User: The target is the circadian clock protein KaiB from Pseudomonadota: MTSDAAVPIPDPGRYKLCLFVTGSTPRSARAIENMQKICDENLHGRYDLEIIDVYENPEATRDLQIIATPTLVKILPEPLRRIIGDLSDKERVLAGLNLAPVGAAHNRSK

The starting design is an 80-residue minibinder: GMYLKLKLGYSMLIRYDEKLGLAWVEIYKGDEDEPEAYMFIEIVINMSEEEFLDDIEFTDEEQKEVFLEVYKFLKKEFGN

Co-folded model of the target and the binder:
Amino acid sequence: MTSDAAVPIPDPGRYKLCLFVTGSTPRSARAIENMQKICDENLHGRYDLEIIDVYENPEATRDLQIIATPTLVKILPEPLRRIIGDLSDKERVLAGLNLAPVGAAHNRSK
Amino acid sequence: GMYLKLKLGYSMLIRYDEKLGLAWVEIYKGDEDEPEAYMFIEIVINMSEEEFLDDIEFTDEEQKEVFLEVYKFLKKEFGN
């Protein structure tokens, strides 16, 4: 009898996420609040979400090659992935975080 | 900055900040006081049209059409 190695349930540890915004504006605040809600509802406390304002940290913006804001970057678990533009689409965000059944996310690192 | 009208009632403002070392556009819908999006020129002009359209999540087809107009303008004016 051969035993198939069960595919391990992914154990990503904690998600490390960065949300890039430009300026401390009402739109930025709503994007932050919405992202916090998505993460709370789907990651159950297993995440660290850092907010990066381009005006305060242009170096991070260049280092991660940010095309536009708002942008969510998943740094961990690897691979690095970006979700750029409208972050209100929960299914797209979850796919980019590798939580949806079908999640071919485009990888644009360097 | 340089101001330009776009289709469908949008507009864009080209900005540069020498302290930040960044150049970007702010895209406005109608008469709204806040940009709907910011796009960083150096990065955008180095993308293909296919990459640009595939990588950005657009709110709707109207926004997609407008953001493509911005992409094409930036590529023409600042592209290699």

How does it sit on the target?

Expert: A binder strand carrying Tyr38 and Phe40 forms backbone hydrogen bonds with target Thr69 and Ile67, and binder Ile43 and Met47 also rest against Ile67. Binder Leu20, Leu22 and Trp24 cover target Tyr55 and Pro58. Binder Glu32 and Glu34 form salt bridges with target Arg27, while binder Glu57 meets target Ile84, Asp86 and Arg92. All structures and binding outcomes here are computed predictions, not measurements.

User: Binder Leu20 lies against target Tyr55 and Pro58, and its backbone bonds to Arg62. Does replacing leucine 20 with glutamate improve affinity?

Expert: No, predicted affinity drops. Glu20 holds no lasting contact, probably because a charged group makes a poor cover for those two rings.

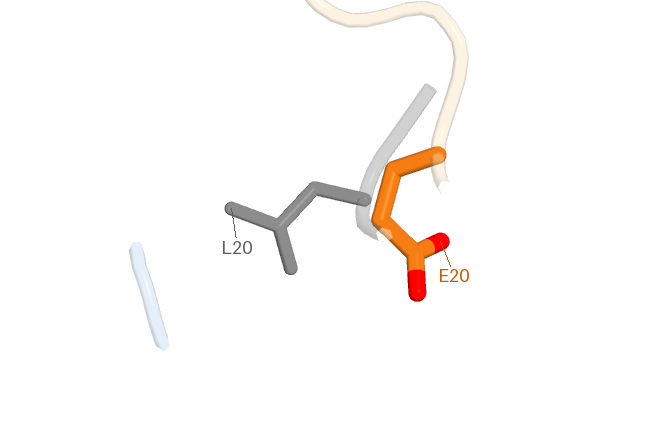
Leucine 20 to glutamate, with the old binder overlaid on the new pose, the old side chain gray, the new one orange, and no target residue (blue in other close-ups) near enough to draw. Only one of the repeated predictions is pictured each time, with dashes for its possible hydrogen bonds; only those that persist from model to model count as bonds in the text.

User: Binder Phe58 has no consistent target contact. Tell me whether phenylalanine 58 to tyrosine binds better or worse than the running best.

Expert: Far worse, by prediction. No reliable pose emerges, so contacts cannot explain why one hydroxyl costs so much.

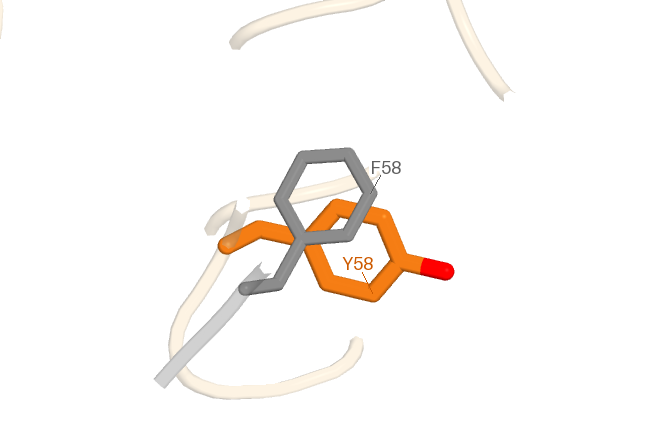
Phenylalanine 58 to tyrosine, with no target residue near enough to draw.

User: Binder Phe40 nestles among target Val54, Ile66, Ala68 and Thr69. Is binding preserved, improved or reduced following phenylalanine 40 to lysine?

Expert: Reduced in the prediction, and the pose becomes uncertain. This largely nonpolar patch likely disfavors a buried charge.

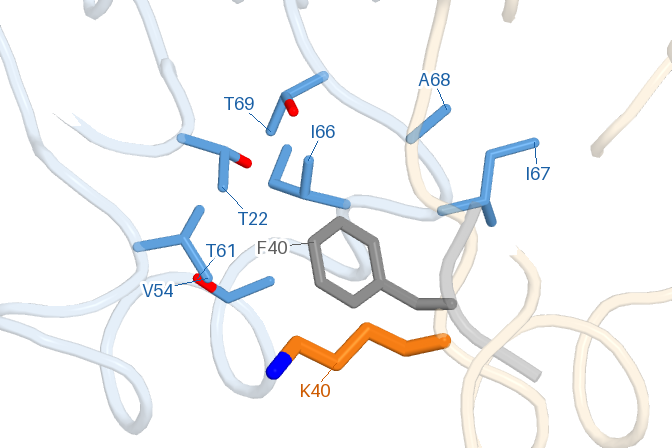
Phenylalanine 40 to lysine, with target Val54 and Ile66 through Thr69.

User: Binder Tyr38 touches target Thr22 and pairs backbones with Thr69. Should I expect tyrosine 38 to histidine to leave binding intact or change it?

Expert: Expect a change for the better, making this the running best. His38 keeps both contacts, while binder Val44 and Phe52 reach target Ile67 and binder Ile43 reaches target Thr61. The smaller ring may let the surrounding surface settle closer.

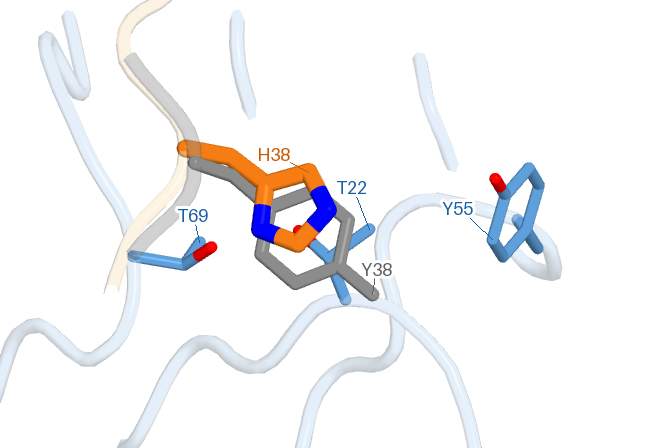
Tyrosine 38 to histidine, with target Thr22, Tyr55 and Thr69.

User: Binder Glu42 only grazes target Arg62. Would the design bind better or worse after glutamate 42 to valine?

Expert: Worse, according to the prediction. Val42 makes no stable contact. A short nonpolar side chain presumably has little to offer the nearby arginine.

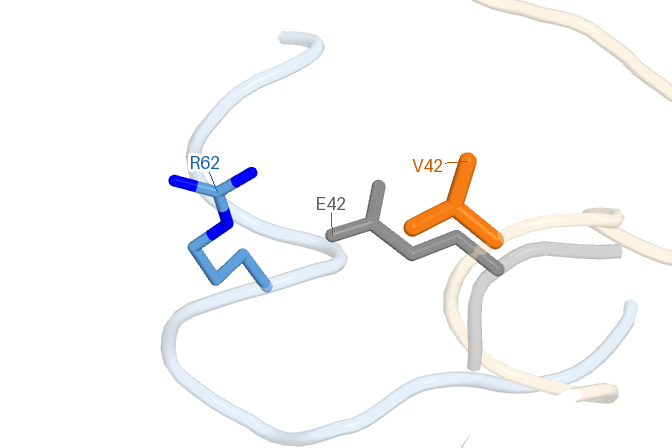
Glutamate 42 to valine, with target Arg62.

User: In the running best, binder Glu57 pairs backbones with target Arg82 and Ile84 and leans on Ile83. Would glutamate 57 to tyrosine count as affinity maturation?

Expert: Yes, it matures predicted affinity and is carried forward. Tyr57 retains those contacts and adds target Ala95 and Gly96. Its broad ring probably covers this nonpolar surface better than a carboxylate does.

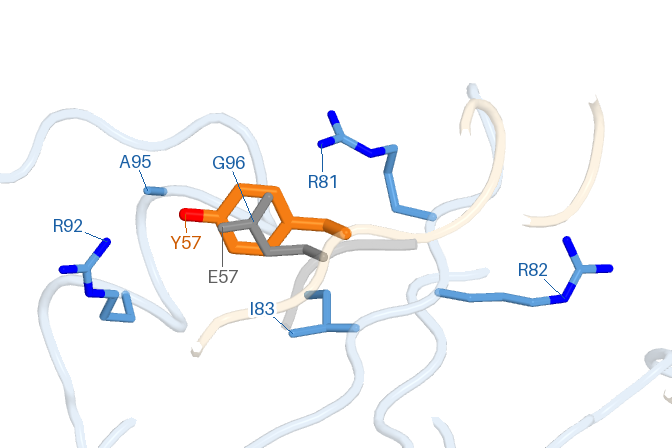
Glutamate 57 to tyrosine, with target Arg82, Ile83, Ala95 and Gly96.

User: Binder Lys19 makes no regular contact with the target. Does lysine 19 to glutamate improve affinity?

Expert: No, predicted affinity is steady, and the running best stands. Glu19 also stays clear, which likely explains why reversing the charge matters little.

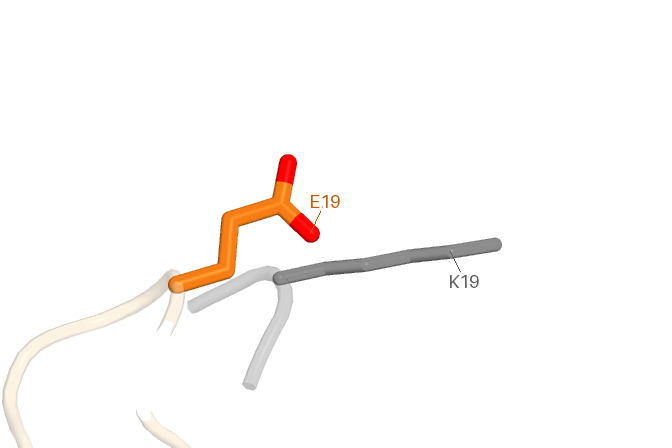
Lysine 19 to glutamate, with no target residue near enough to draw.

User: The backbone of binder Pro35 hydrogen bonds to target Arg27. Tell me whether proline 35 to tyrosine leaves binding better or worse.

Expert: Much worse, as modelled. Tyr35 keeps that bond, so the contacts leave the drop unexplained. Proline's rigidity may help shape this loop.

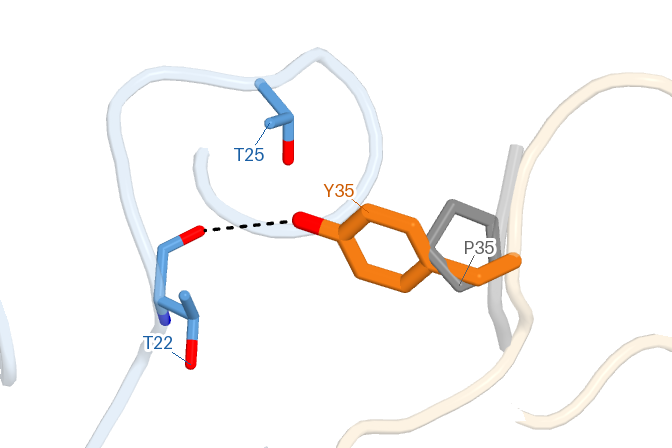
Proline 35 to tyrosine, with target Thr22 and Thr25.

User: Binder Glu36 brushes target Arg27, Thr69 and Pro70. Is binding preserved, improved or reduced with glutamate 36 to isoleucine?

Expert: Predicted binding is preserved, and the replacement is not kept. Ile36 skims the same residues, apparently too lightly for its chemistry to matter.

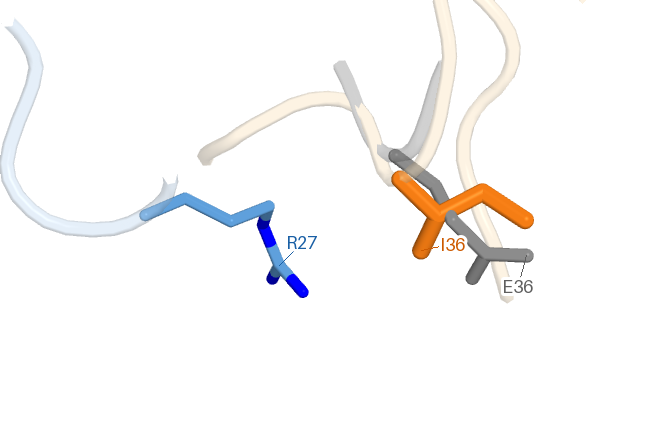
Glutamate 36 to isoleucine, with target Arg27.

User: Binder Asp55 is just within reach of target Arg82. Should aspartate 55 to glutamate leave binding intact or change it?

Expert: It is expected to leave it intact, so Asp55 stays. The longer Glu55 forms a salt bridge with Arg82, but the cost of shedding water may cancel the benefit.

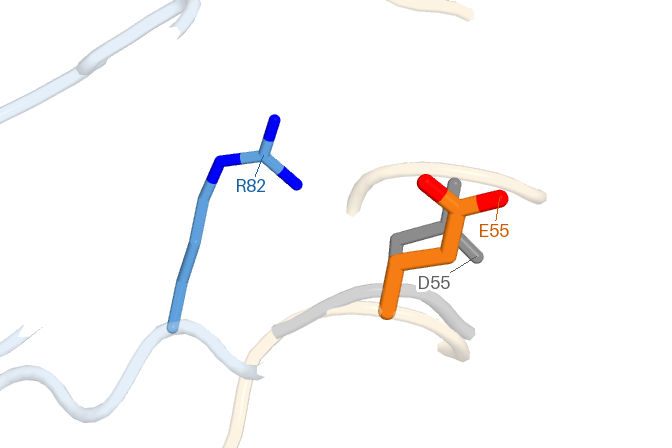
Aspartate 55 to glutamate, with target Arg82.

User: Binder Thr59 rests on target Arg92 and hydrogen bonds with Ile84, Asp86 and Arg92. Would binding be better or worse after threonine 59 to asparagine?

Expert: Worse, the prediction suggests. Asn59 bonds to the target backbone from Leu87 through Asp89, but gives up the Asp86 bond and the packing against Arg92. Threonine's compact, branched shape may fit better, even with fewer hydrogen bonds.

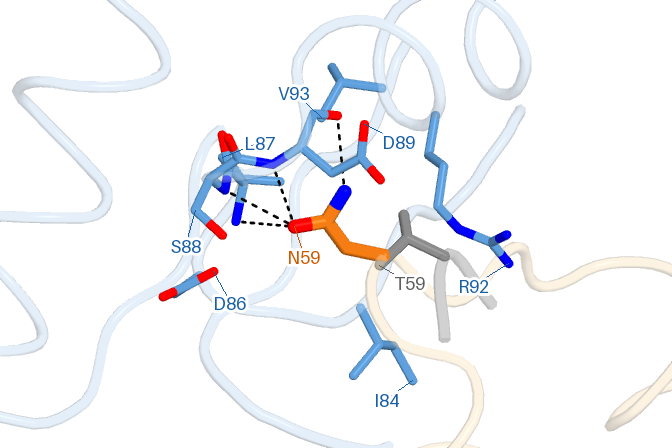
Threonine 59 to asparagine, with target Ile84, Asp86 through Asp89, and Arg92.

User: Binder Glu42 now forms a salt bridge with target Arg62. Is glutamate 42 to histidine an affinity-maturing replacement?

Expert: No, predicted affinity stays flat, and Glu42 remains. His42 lies against Arg62 and hydrogen bonds to target Thr61. Taken with the valine step, this suggests that polarity and reach matter more here than negative charge.

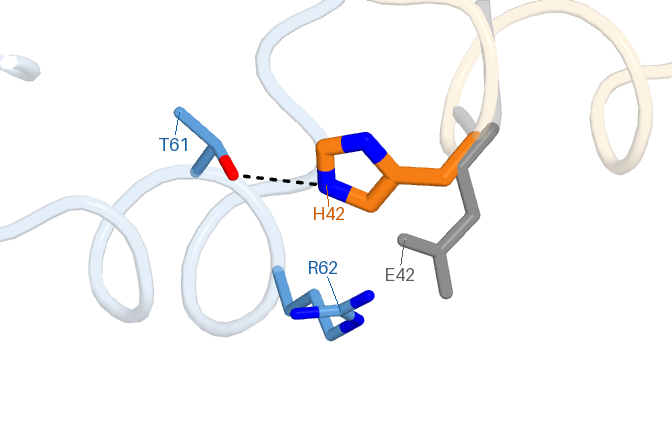
Glutamate 42 to histidine, with target Thr61 and Arg62.

User: Binder Ala37 lightly touches target Thr69 and Pro70. Does alanine 37 to proline improve affinity?

Expert: No, predicted affinity falls sharply, and the pose shifts. Pro37 gains a backbone bond to target Arg27, but binder Glu32 and Pro35 lose their hold on that arginine. Proline lacks an amide hydrogen and probably distorts the strand that meets the target.

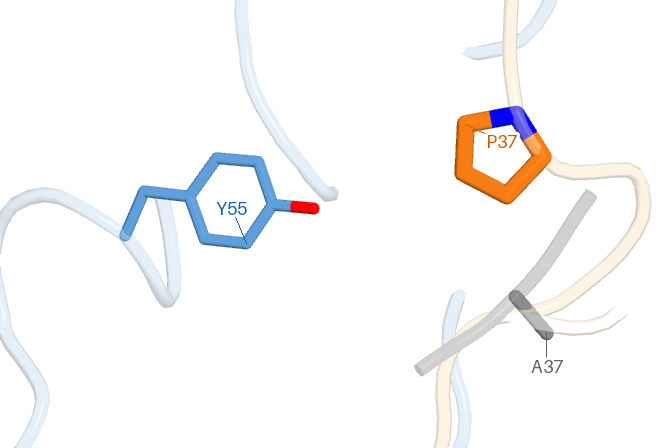
Alanine 37 to proline, with the old binder overlaid on the new pose and target Tyr55 drawn.

User: Binder His38 sits against target Thr22 and pairs backbones with Thr69. Tell me how histidine 38 to leucine compares with the running best.

Expert: Predicted binding is far worse. Leu38 keeps those contacts and adds target Tyr55, yet binder Leu20 leaves Tyr55, and binder Ile43 and Phe52 lose target Thr61 and Ile67. Since histidine also beats tyrosine, a small, flat, polar ring seems to suit this spot.

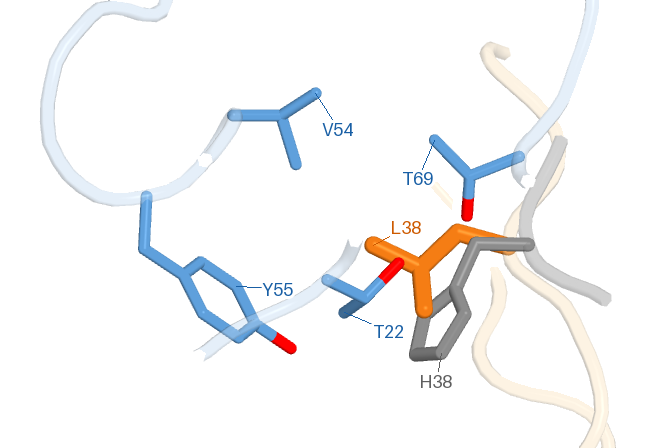
Histidine 38 to leucine, with target Thr22, Val54, Tyr55 and Thr69.

User: Binder Ile43 contacts target Thr61, Gln65, Ile66 and Ile67. Is binding preserved, improved or reduced following isoleucine 43 to valine?

Expert: Improved in the prediction, giving a new running best. Val43 keeps all four contacts and adds target Arg62, although binder Tyr57 loses target Ala95. Removing one carbon may let the helix sit more snugly.

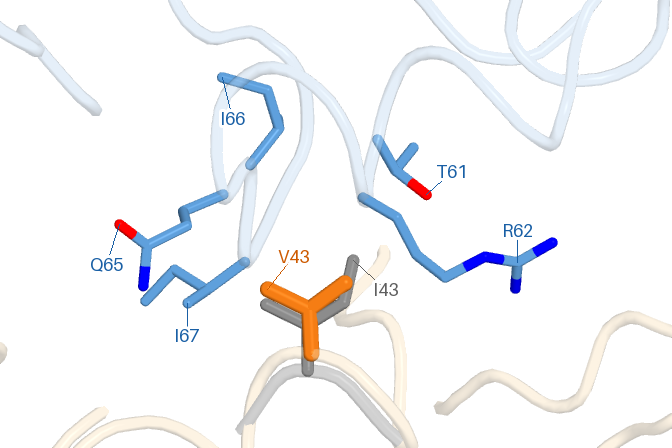
Isoleucine 43 to valine, with target Thr61, Arg62 and Gln65 through Ile67.

User: Binder Glu34 now rests on target Pro26. Should I expect glutamate 34 to lysine to leave binding intact or change it?

Expert: Expect a large change for the worse. Lys34 finds no lasting contact, and binder Glu32 loses its salt bridge to target Arg27. That arginine likely repels the new positive charge.

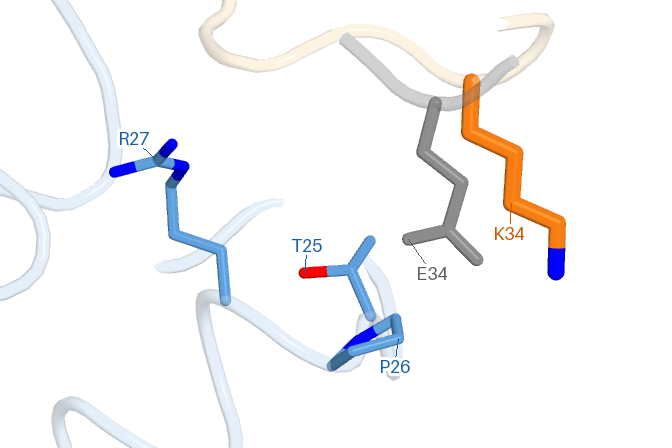
Glutamate 34 to lysine, with target Thr25, Pro26 and Arg27.

User: Binder Thr59 pairs backbones with target Ile84 and both touches and bonds to Arg92. Would binding be better or worse after threonine 59 to lysine?

Expert: Considerably worse, as computed. Lys59 only skims target Asp86 and Arg92, and the Ile84 pairing disappears. As with asparagine, losing threonine's compact fit may be the cause, perhaps compounded by repulsion from Arg92.

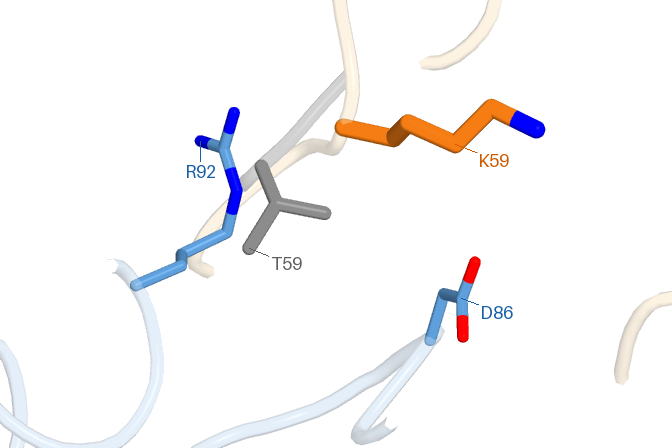
Threonine 59 to lysine, with the old binder overlaid on the new pose and target Asp86 and Arg92 drawn.

User: Binder Glu51 makes slight contact with target Gln65. Would glutamate 51 to arginine mature affinity?

Expert: No, predicted affinity is level, so Glu51 stays. Arg51 hydrogen bonds to Gln65 but approaches the like-charged target Arg82, and the two effects may offset each other.

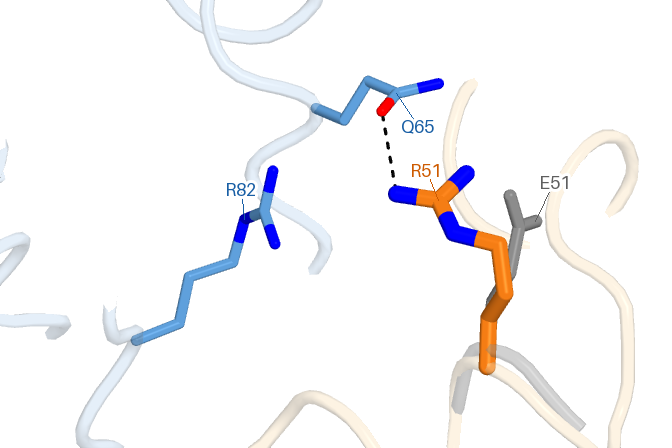
Glutamate 51 to arginine, with target Gln65 and Arg82.

User: Which design is best overall?

Expert: The one combining tyrosine 38 to histidine, glutamate 57 to tyrosine and isoleucine 43 to valine. It has a confidently modelled interface and is predicted to bind far better than the start.

Its sequence is: GMYLKLKLGYSMLIRYDEKLGLAWVEIYKGDEDEPEAHMFIEVVINMSEEEFLDDIYFTDEEQKEVFLEVYKFLKKEFGN

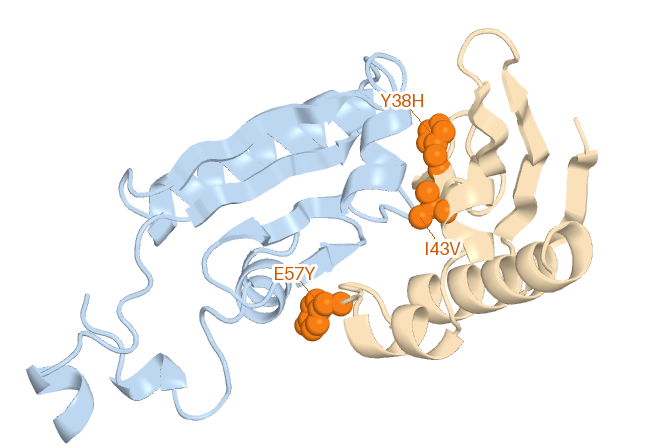
The final complex, with the target pale blue, the binder pale orange and the side chains that differ from the start as orange spheres.

User: What does this target want from a binder?

Expert: The predictions favor backbone pairing along two stretches: binder His38 and Phe40 with target Thr69 and Ile67, and binder Tyr57 and Thr59 with target Arg82 and Ile84. Between them, nonpolar binder residues Phe40, Val43, Val44, Met47, Phe52 and Ile56 gather around target Ile67.

On the binder, they favor a small polar ring at 38, a hydrophobic ring at 40, a small branched side chain at 43, an aromatic at 57 and threonine at 59. Around that core, they prefer leucine at 20 against target Tyr55, a polar residue at 42 facing target Arg62, and acidic residues near target Arg27.

They disfavor glutamate at binder position 20, lysine at 34, 40 or 59, proline at 37, and tyrosine in place of Pro35 or Phe58. The replacements at 19, 36, 51 and 55 make little predicted difference, and an extra hydrogen bond or salt bridge alone does not ensure a gain.